# Substitutions in a minibinder against a Roseivivax DUF6455 protein

The target is a DUF6455 domain-containing protein from Roseivivax.

Target sequence, possibly a single domain: MLGSATLEKHRRMVTMMAEALGFDLEVLRQRGRLPSNEVEAAVLTCTQCERADSCAAWLMDFSAPQEATPGYCRNRTRFAALKAQA

Starting minibinder: KYLSDKELKKKIREVLKEASKKDKDDPEVKRKYAKKILEIAVKNGVIKLDYDKKNYIVNKSRWSSVLDPLKDYDENHALDYAREIKRAIKKKLN

Predicted structure:
């Protein structure tokens, strides 16, 4: 069972990933374009990532436009689909 | 005029040290000190704001001087500061 601090960390990373790709998950939700429990599924998948430190550094790097997640992201296909709906 | 990379890192670390003396979990503390970091970055040419185009440019060769102190800071708080810096930029340009 994952601790709440771990879930909170990865929820933050999922939210920041969307922002890095140019969209806002809450806006998608308000417009009816975010499937039920999509964020929960993304967070649980994100907690399985073994590259969290690399991902955090990537999220903090303002120096490049972001067209896609890093290649190692287990949510890569999910974020691509959500970005297409944004 | 512009601080060297070493002086810039030191300045950013000093800001984060002051922030750490406050309630680290307080959103207002994070917002306040993220604004201070942004001011330092703009004053030193690390981030250039373009109010006409409502856009910003990061000096890639100097960005590590802001990023490295943030990465050395507590992982969760560092992410929050990076997010708050980006939000502060967007607010200034809007």
């Amino acid at each position: 069972m994952l601790g709440s601090a771990t879930l909170e960390k990865h929820r933050r990373m999922v939210t920041m990933m969307a922002e890095a790709l140019g969209f806002d998950l809450e806006v998608l939700r308000q417009r009816g374009r975010l499937p039920s429990n999509e964020v929960e599924a993304a967070v649980l998948t994100c907690t399985q990532c073994e590259r969290a430190d690399s991902c955090a550094a990537w999220l903090m790097d303002f120096s490049a436009p972001q067209e896609a997640t890093p290649g190692y992201c287990r949510n890569r296909t999910r974020f691509a689909a959500l970005k297409a709906q944004a | 005029k512009y601080l060297s990379d070493k002086e810039l890192k030191k300045k950013i670390r000093e800001v984060l040290k002051e922030a750490s003396k406050k309630d680290k979990d307080d959103p207002e503390v994070k917002r306040k000190y993220a604004k201070k970091i942004l001011e330092i970055a703009v004053k030193n040419g690390v981030i250039k704001l373009d109010y006409d185009k409502k856009n910003y440019i990061v000096n890639k060769s100097r960005w590590s001087s802001v990023l490295d102190p943030l990465k050395d800071y507590d992982e969760n708080h560092a992410l929050d500061y990076a997010r708050e810096i980006k939000r502060a930029i967007k607010k200034k340009l809007n």

Every structure and effect reported here comes from computational prediction, not from measurement.

## 1. Substitution K60F

The starting design is the first parent, the running best against which a substitution is judged. K60F replaces a lysine in the binder's third helix that rests against target S63. The variant is a poorer predicted binder. It has no reliably modelled placement on the target, so the cause is uncertain, but a rigid aromatic ring may suit this polar stretch of loop less than a flexible amine does.

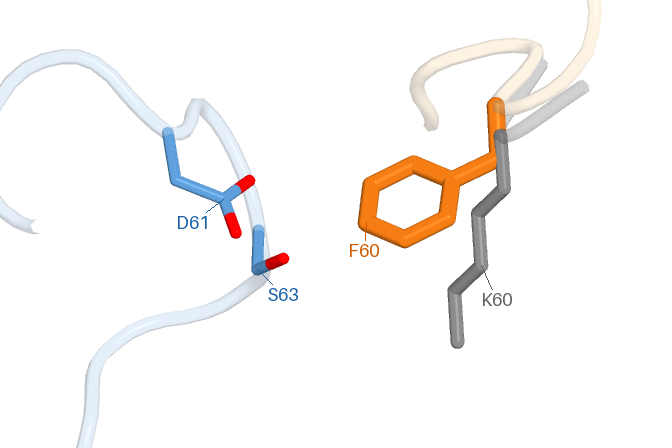
K60F near target D61 and S63, with the old side chain gray, the new one orange and target residues blue. Dashes in these pictures mark polar contacts in a single prediction; the text goes by what most predictions agree on, which may be fewer bonds.

## 2. Substitution L79Q

L79Q changes a leucine in the binder's fourth helix that packs against target M16, A56 and M60. Predicted binding is far poorer, and no dependable complex emerges. The leucine covers a nonpolar patch, where a glutamine amide would probably shed water without finding hydrogen-bond partners.

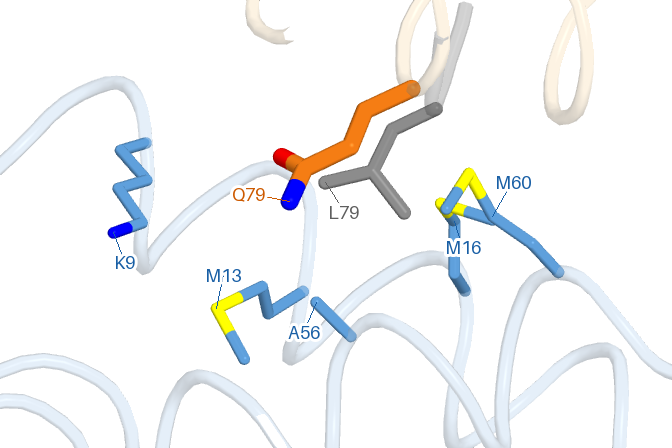
L79Q among target K9, M13, M16, A56 and M60.

## 3. Substitution A82D

One turn along the same helix, A82D replaces an alanine touching target M60. This gives a poorer predicted binder whose position on the target is again uncertain. A plausible explanation is the cost of burying a carboxylate against methionine.

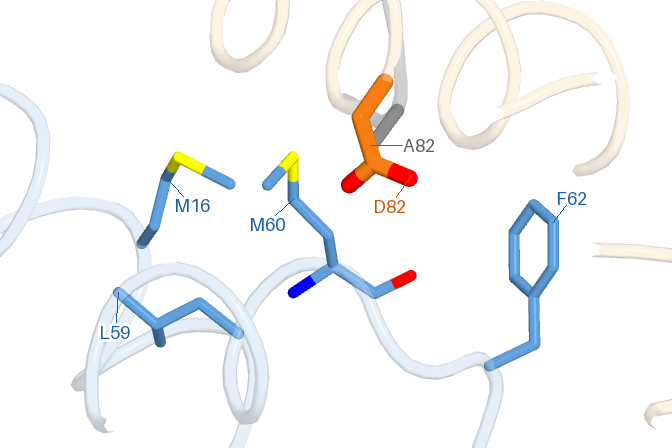
A82D beside target M16, L59, M60 and F62.

## 4. Substitution N76I

N76I alters a fourth-helix asparagine that only grazes target K9 and R12. The variant is a better predicted binder and becomes the parent.

The isoleucine packs against target E8 and K9. Although both are charged, their side chains have hydrocarbon stems, and covering these probably accounts for the gain. Elsewhere, binder K60 trades its contact with target S63 for a salt bridge to target D61, and binder K30 approaches the like-charged target R12.

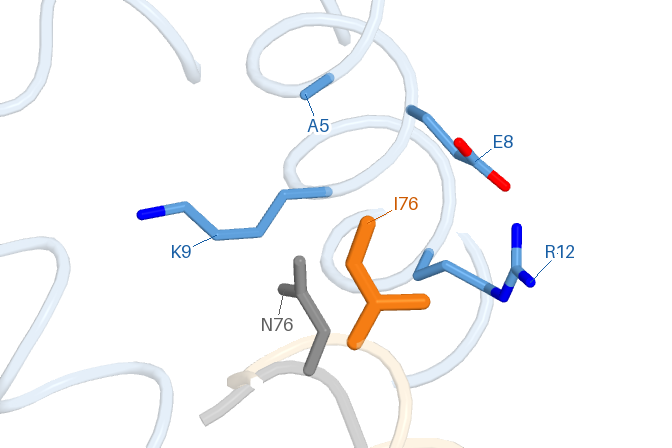
N76I alongside target A5, E8, K9 and R12.

## 5. Substitution A82L

In the parent carrying I76, A82L enlarges the alanine that lies against target M60. A poorer predicted binder results, and the alanine stays.

The leucine reaches target M16, M60 and F62, and some other packing is added. However, binder E75 loses its salt bridge to target K9, and binder I76 leaves target E8. Leucine's particular shape may shift the helix, sacrificing contacts near its beginning.

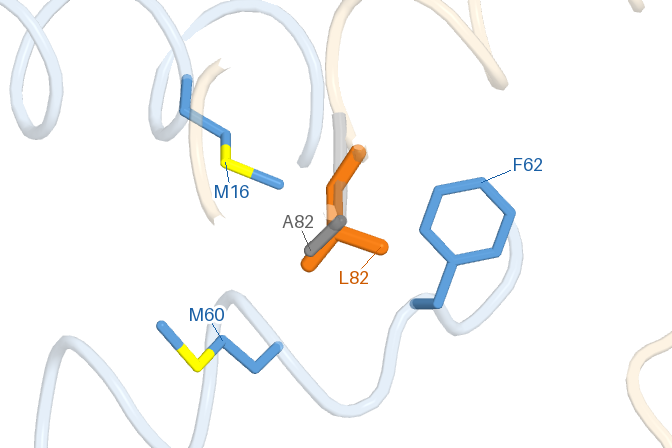
A82L facing target M16, M60 and F62.

## 6. Substitution A82Y

A82Y puts an aromatic side chain in place of the same alanine beside target M60. Predicted binding improves, and this design takes over as parent.

Tyrosine touches the same target residues as leucine did, but also hydrogen-bonds to the backbone of target F62, and the salt bridge from binder E75 survives. These differences may explain the advantage. Neighbouring contacts rearrange: binder L79, for example, leaves target A56 and meets target R12.

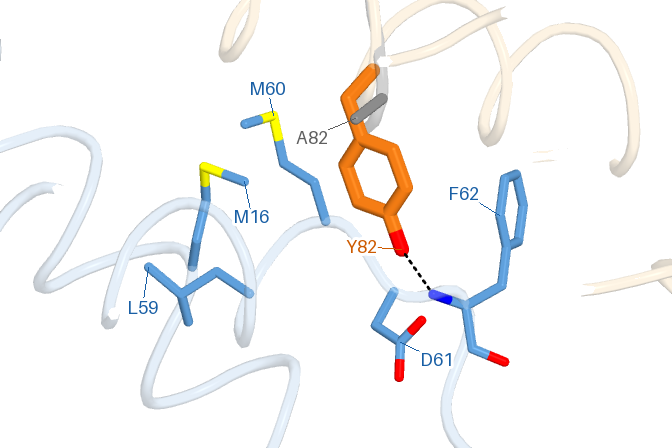
A82Y with target M16, L59, M60, D61 and F62.

## 7. Substitution Y82V

Y82V replaces that tyrosine, with its backbone hydrogen bond and its packing on target M16, M60 and F62. The variant is a better predicted binder still, so V82 joins I76 in the parent.

Valine touches only target M60, but contacts form elsewhere. Binder I47 meets target F62, binder Y56 hydrogen-bonds to the backbone of target S63, and binder R83 packs against target E19. A compact side chain may let the surrounding surfaces settle together. Size alone cannot explain the series, since tyrosine outperforms alanine whereas leucine does not.

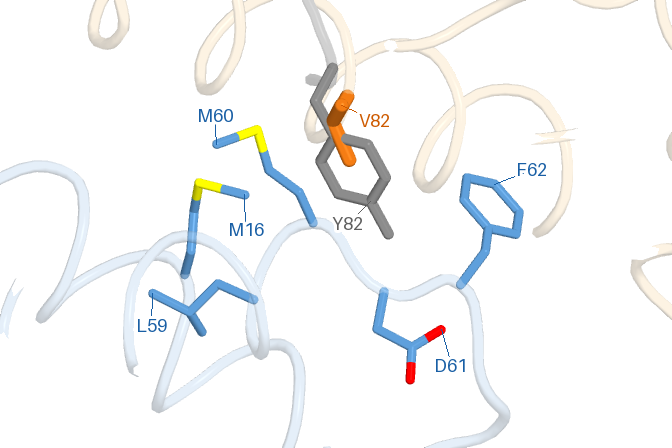
Y82V with target M16, L59, M60, D61 and F62.

## 8. Substitution S65V

S65V changes a third-helix serine that has no persistent contact with the target. Predicted binding is essentially unchanged, and the parent is kept. The valine also stays clear of the target, which probably explains the tolerance. A new contact between binder A78 and target M60 brings no evident benefit.

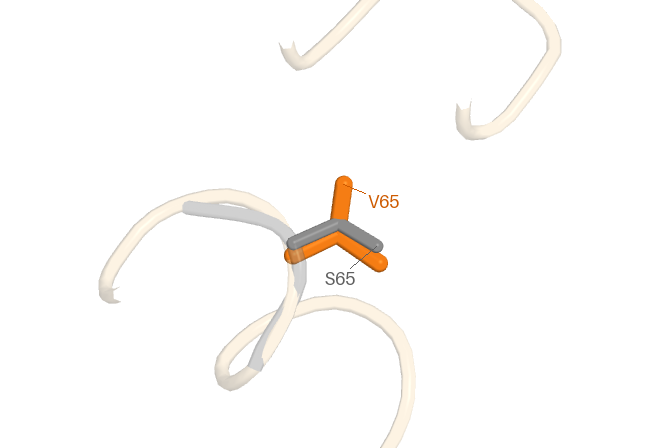
S65V, with no target residue near enough to draw.

## 9. Substitution P69V

P69V replaces a proline in the same helix, likewise without a lasting target contact. The result is a far poorer predicted binder.

Valine makes no steady contact either, and binder R87 even gains a salt bridge to target E19, so the contacts do not explain the decline. Proline restricts the backbone and may help preserve the local shape that presents nearby interface residues.

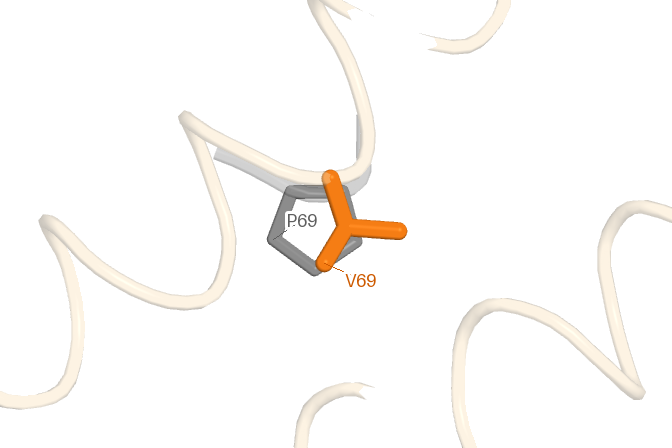
P69V, with no target residue within drawing range.

## 10. Substitution L67M

L67M exchanges a third-helix leucine that packs against target M60. The parent remains ahead, as the variant is a poorer predicted binder. Methionine keeps the contact, and binder A78 also reaches target M60, leaving no obvious loss. The branched, less flexible leucine may simply fit more firmly.

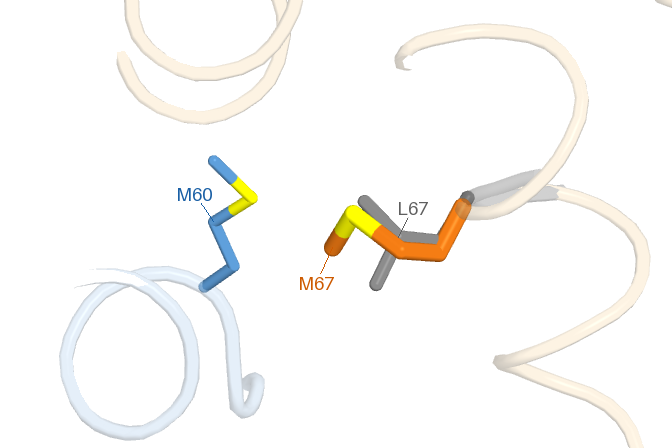
L67M next to target M60.

## 11. Substitution E75D

E75D shortens a fourth-helix glutamate that forms a salt bridge with target K9 and sits near the like-charged target D53. Predicted binding becomes far poorer.

Aspartate retains the salt bridge and packs against target K9, so the contacts offer little explanation. The shorter side chain may strain the pairing, and aspartate is generally less favorable in a helix.

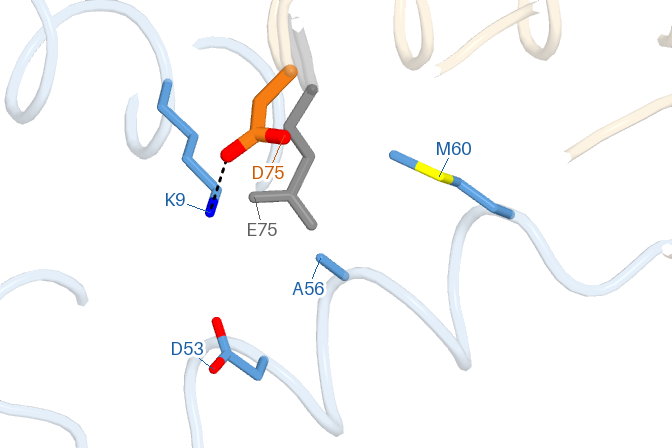
E75D near target K9, D53, A56 and M60.

## 12. Substitution D80E

D80E lengthens a fourth-helix aspartate that packs against target R12 and forms a salt bridge with it. This variant is a far poorer predicted binder than the parent.

Glutamate keeps both interactions, but more distant ones disappear, including binder I47 with target F62 and the salt bridge from binder K60 to target D61. Accommodating the extra methylene may displace the binder enough to loosen its hold on that loop.

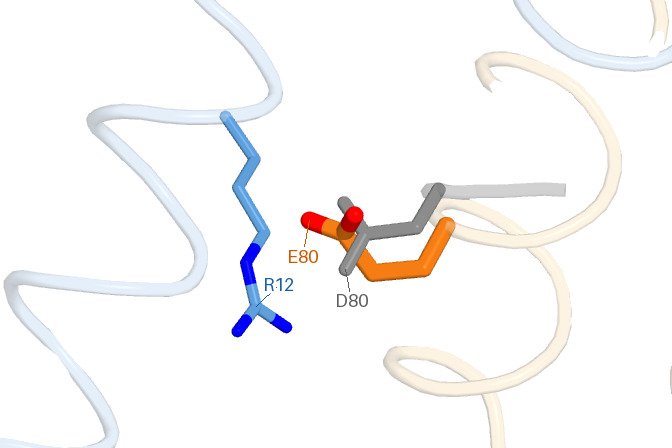
D80E opposite target R12.

## 13. Substitution R83F

R83F replaces a fourth-helix arginine that packs against target M16 and E19 and pairs with the latter's charge. The outcome is a much poorer predicted binder.

Phenylalanine packs against target T15 and M16 but cannot form the salt bridge, and binder I76 loses contact with target R12. Nonpolar packing alone apparently cannot replace arginine's combination of a long stem and a broad charged tip.

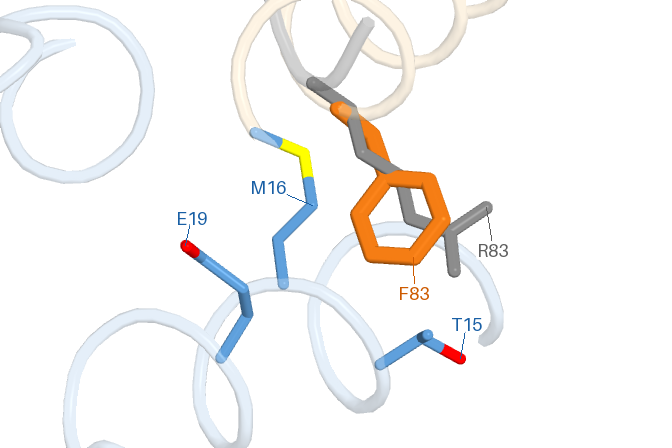
R83F beside target T15, M16 and E19.

## 14. Substitution E75K

E75K reverses the charge of the binder glutamate paired with target K9 and close to target D53. The reversal yields a far poorer predicted binder.

Lysine might seem suited to target D53, yet it finds no stable partner. Losing the salt bridge and bringing a positive charge toward target K9 probably both hurt. Since aspartate also fares badly, the position appears to need glutamate's geometry as well as its charge.

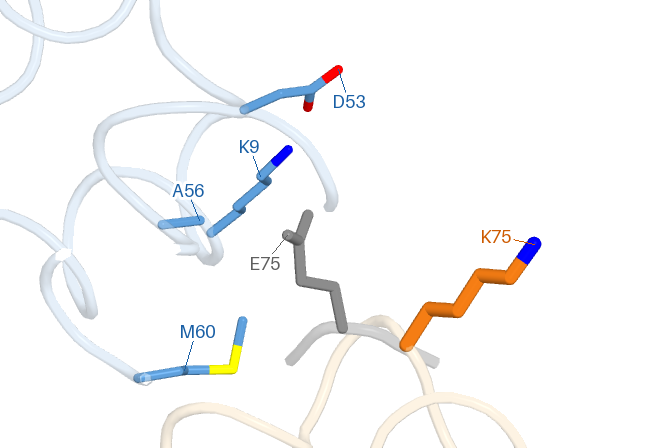
E75K near target K9, D53, A56 and M60.

## 15. Substitution W63P

W63P replaces a third-helix tryptophan that packs against target F62 and hydrogen-bonds to the backbone of target M60. Predicted binding is much poorer.

Proline maintains no target contact. Binder V66 and L67 move against target F62, but binder I89 leaves it and the salt bridge to target D61 breaks. The likely costs are the missing indole, which supplies both surface and a hydrogen-bond donor, and distortion of the helix.

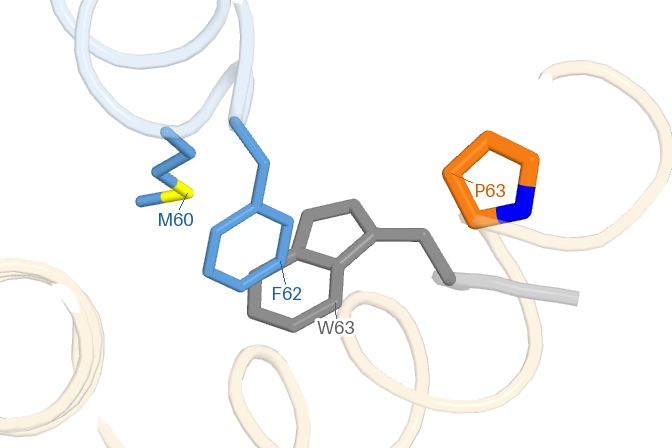
W63P against target M60 and F62.

## 16. Substitution D80N

D80N neutralizes the binder aspartate paired with target R12 while preserving its size. The variant is a poorer predicted binder, though the drop is smaller than with glutamate.

Asparagine hydrogen-bonds to target R12 in place of the salt bridge, and binder R83 now lies close to that like-charged residue. Binder I47 and Y56 lose interactions with the target loop. Together, the substitutions here suggest that both short reach and negative charge matter.

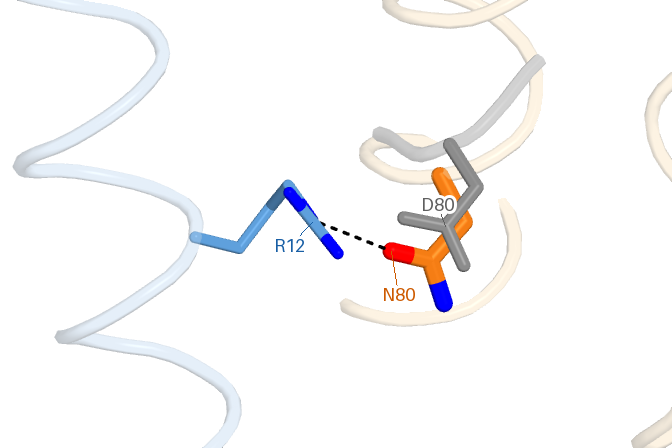
D80N opposite target R12.

## 17. Substitution I47S

I47S changes an isoleucine in the binder's first strand that packs against target F62. Serine makes for a poorer predicted binder. It has no steady target contact, and the hydrogen bond from binder Y56 to the backbone of target S63 also disappears. The isoleucine probably helps enclose the target's aromatic ring and support the neighbouring strand.

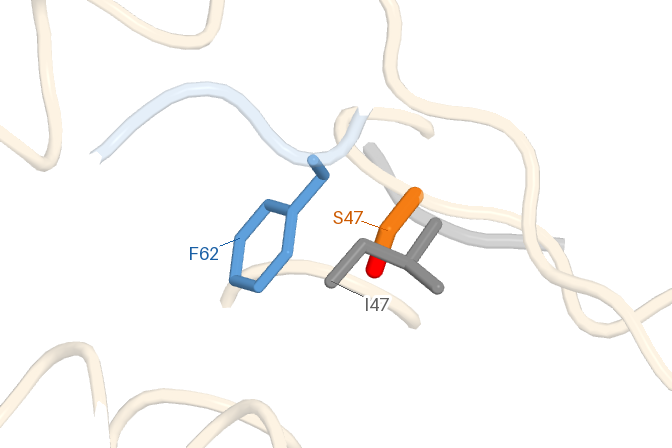
I47S beside target F62.

## 18. Substitution R83K

R83K keeps the positive charge of the binder arginine that packs against target M16 and E19 and forms a salt bridge with E19. The variant is a far poorer predicted binder.

Lysine preserves the salt bridge and the contact with target M16, but no longer packs against target E19. That difference seems small for such a decline. Taken with phenylalanine, it suggests that arginine's reach and flat guanidinium group matter beyond charge alone.

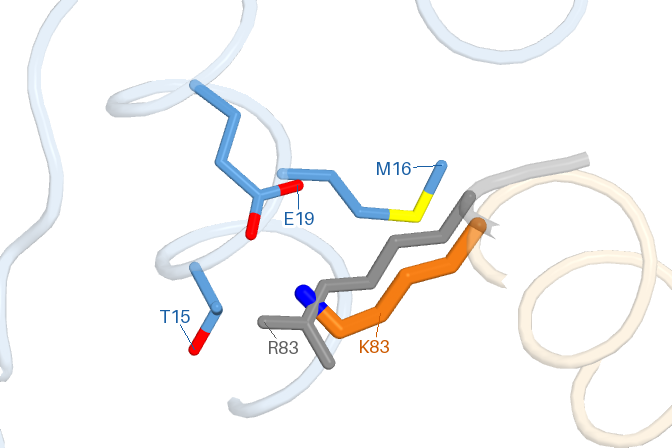
R83K beside target T15, M16 and E19.

## What the predictions favor

The best design is the parent established in round 7. It carries N76I and A82V relative to the start and is a far better predicted binder, with a confidently modelled interface.

Final sequence: KYLSDKELKKKIREVLKEASKKDKDDPEVKRKYAKKILEIAVKNGVIKLDYDKKNYIVNKSRWSSVLDPLKDYDEIHALDYVREIKRAIKKKLN

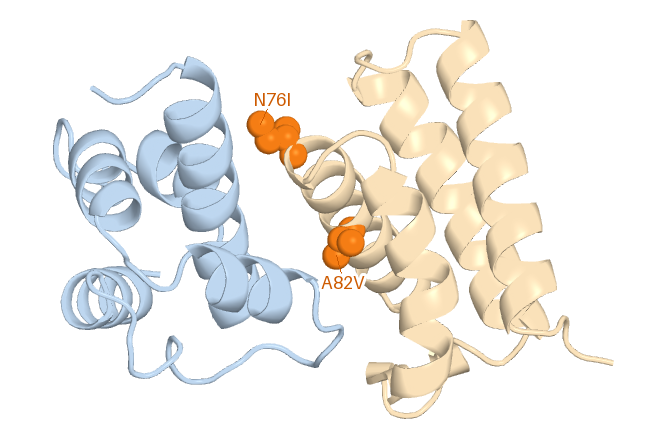
The final complex, with the target pale blue, the binder pale orange and side chains that differ from the start as orange spheres.

The predictions favor a nonpolar centre over target M16 and M60. Binder L79 covers both, while L67 and the compact V82 meet target M60. Target F62 is surrounded by binder I47, Y56, V58, W63, I85, K86 and I89, of which only I47 and W63 are tested by substitution. Binder Y56, W63 and K86 also hydrogen-bond to the target backbone in and beside this loop.

Around that centre, the preferred charged side chains are specific: binder E75 for target K9, D80 for target R12 and R83 for target E19. Binder K60 pairs with target D61, and an isoleucine at binder position 76 covers the stems of target E8, K9 and R12.

The changes to avoid are small polar or amide side chains at binder positions 47 and 79, aspartate or leucine at 82, phenylalanine at 60, methionine at 67, and replacement of W63 or of P69, even though the proline has no steady target contact. Retaining a salt bridge is not enough: at binder positions 75, 80 and 83, the predictions strongly favor the original side chain over a like-charged one of different length.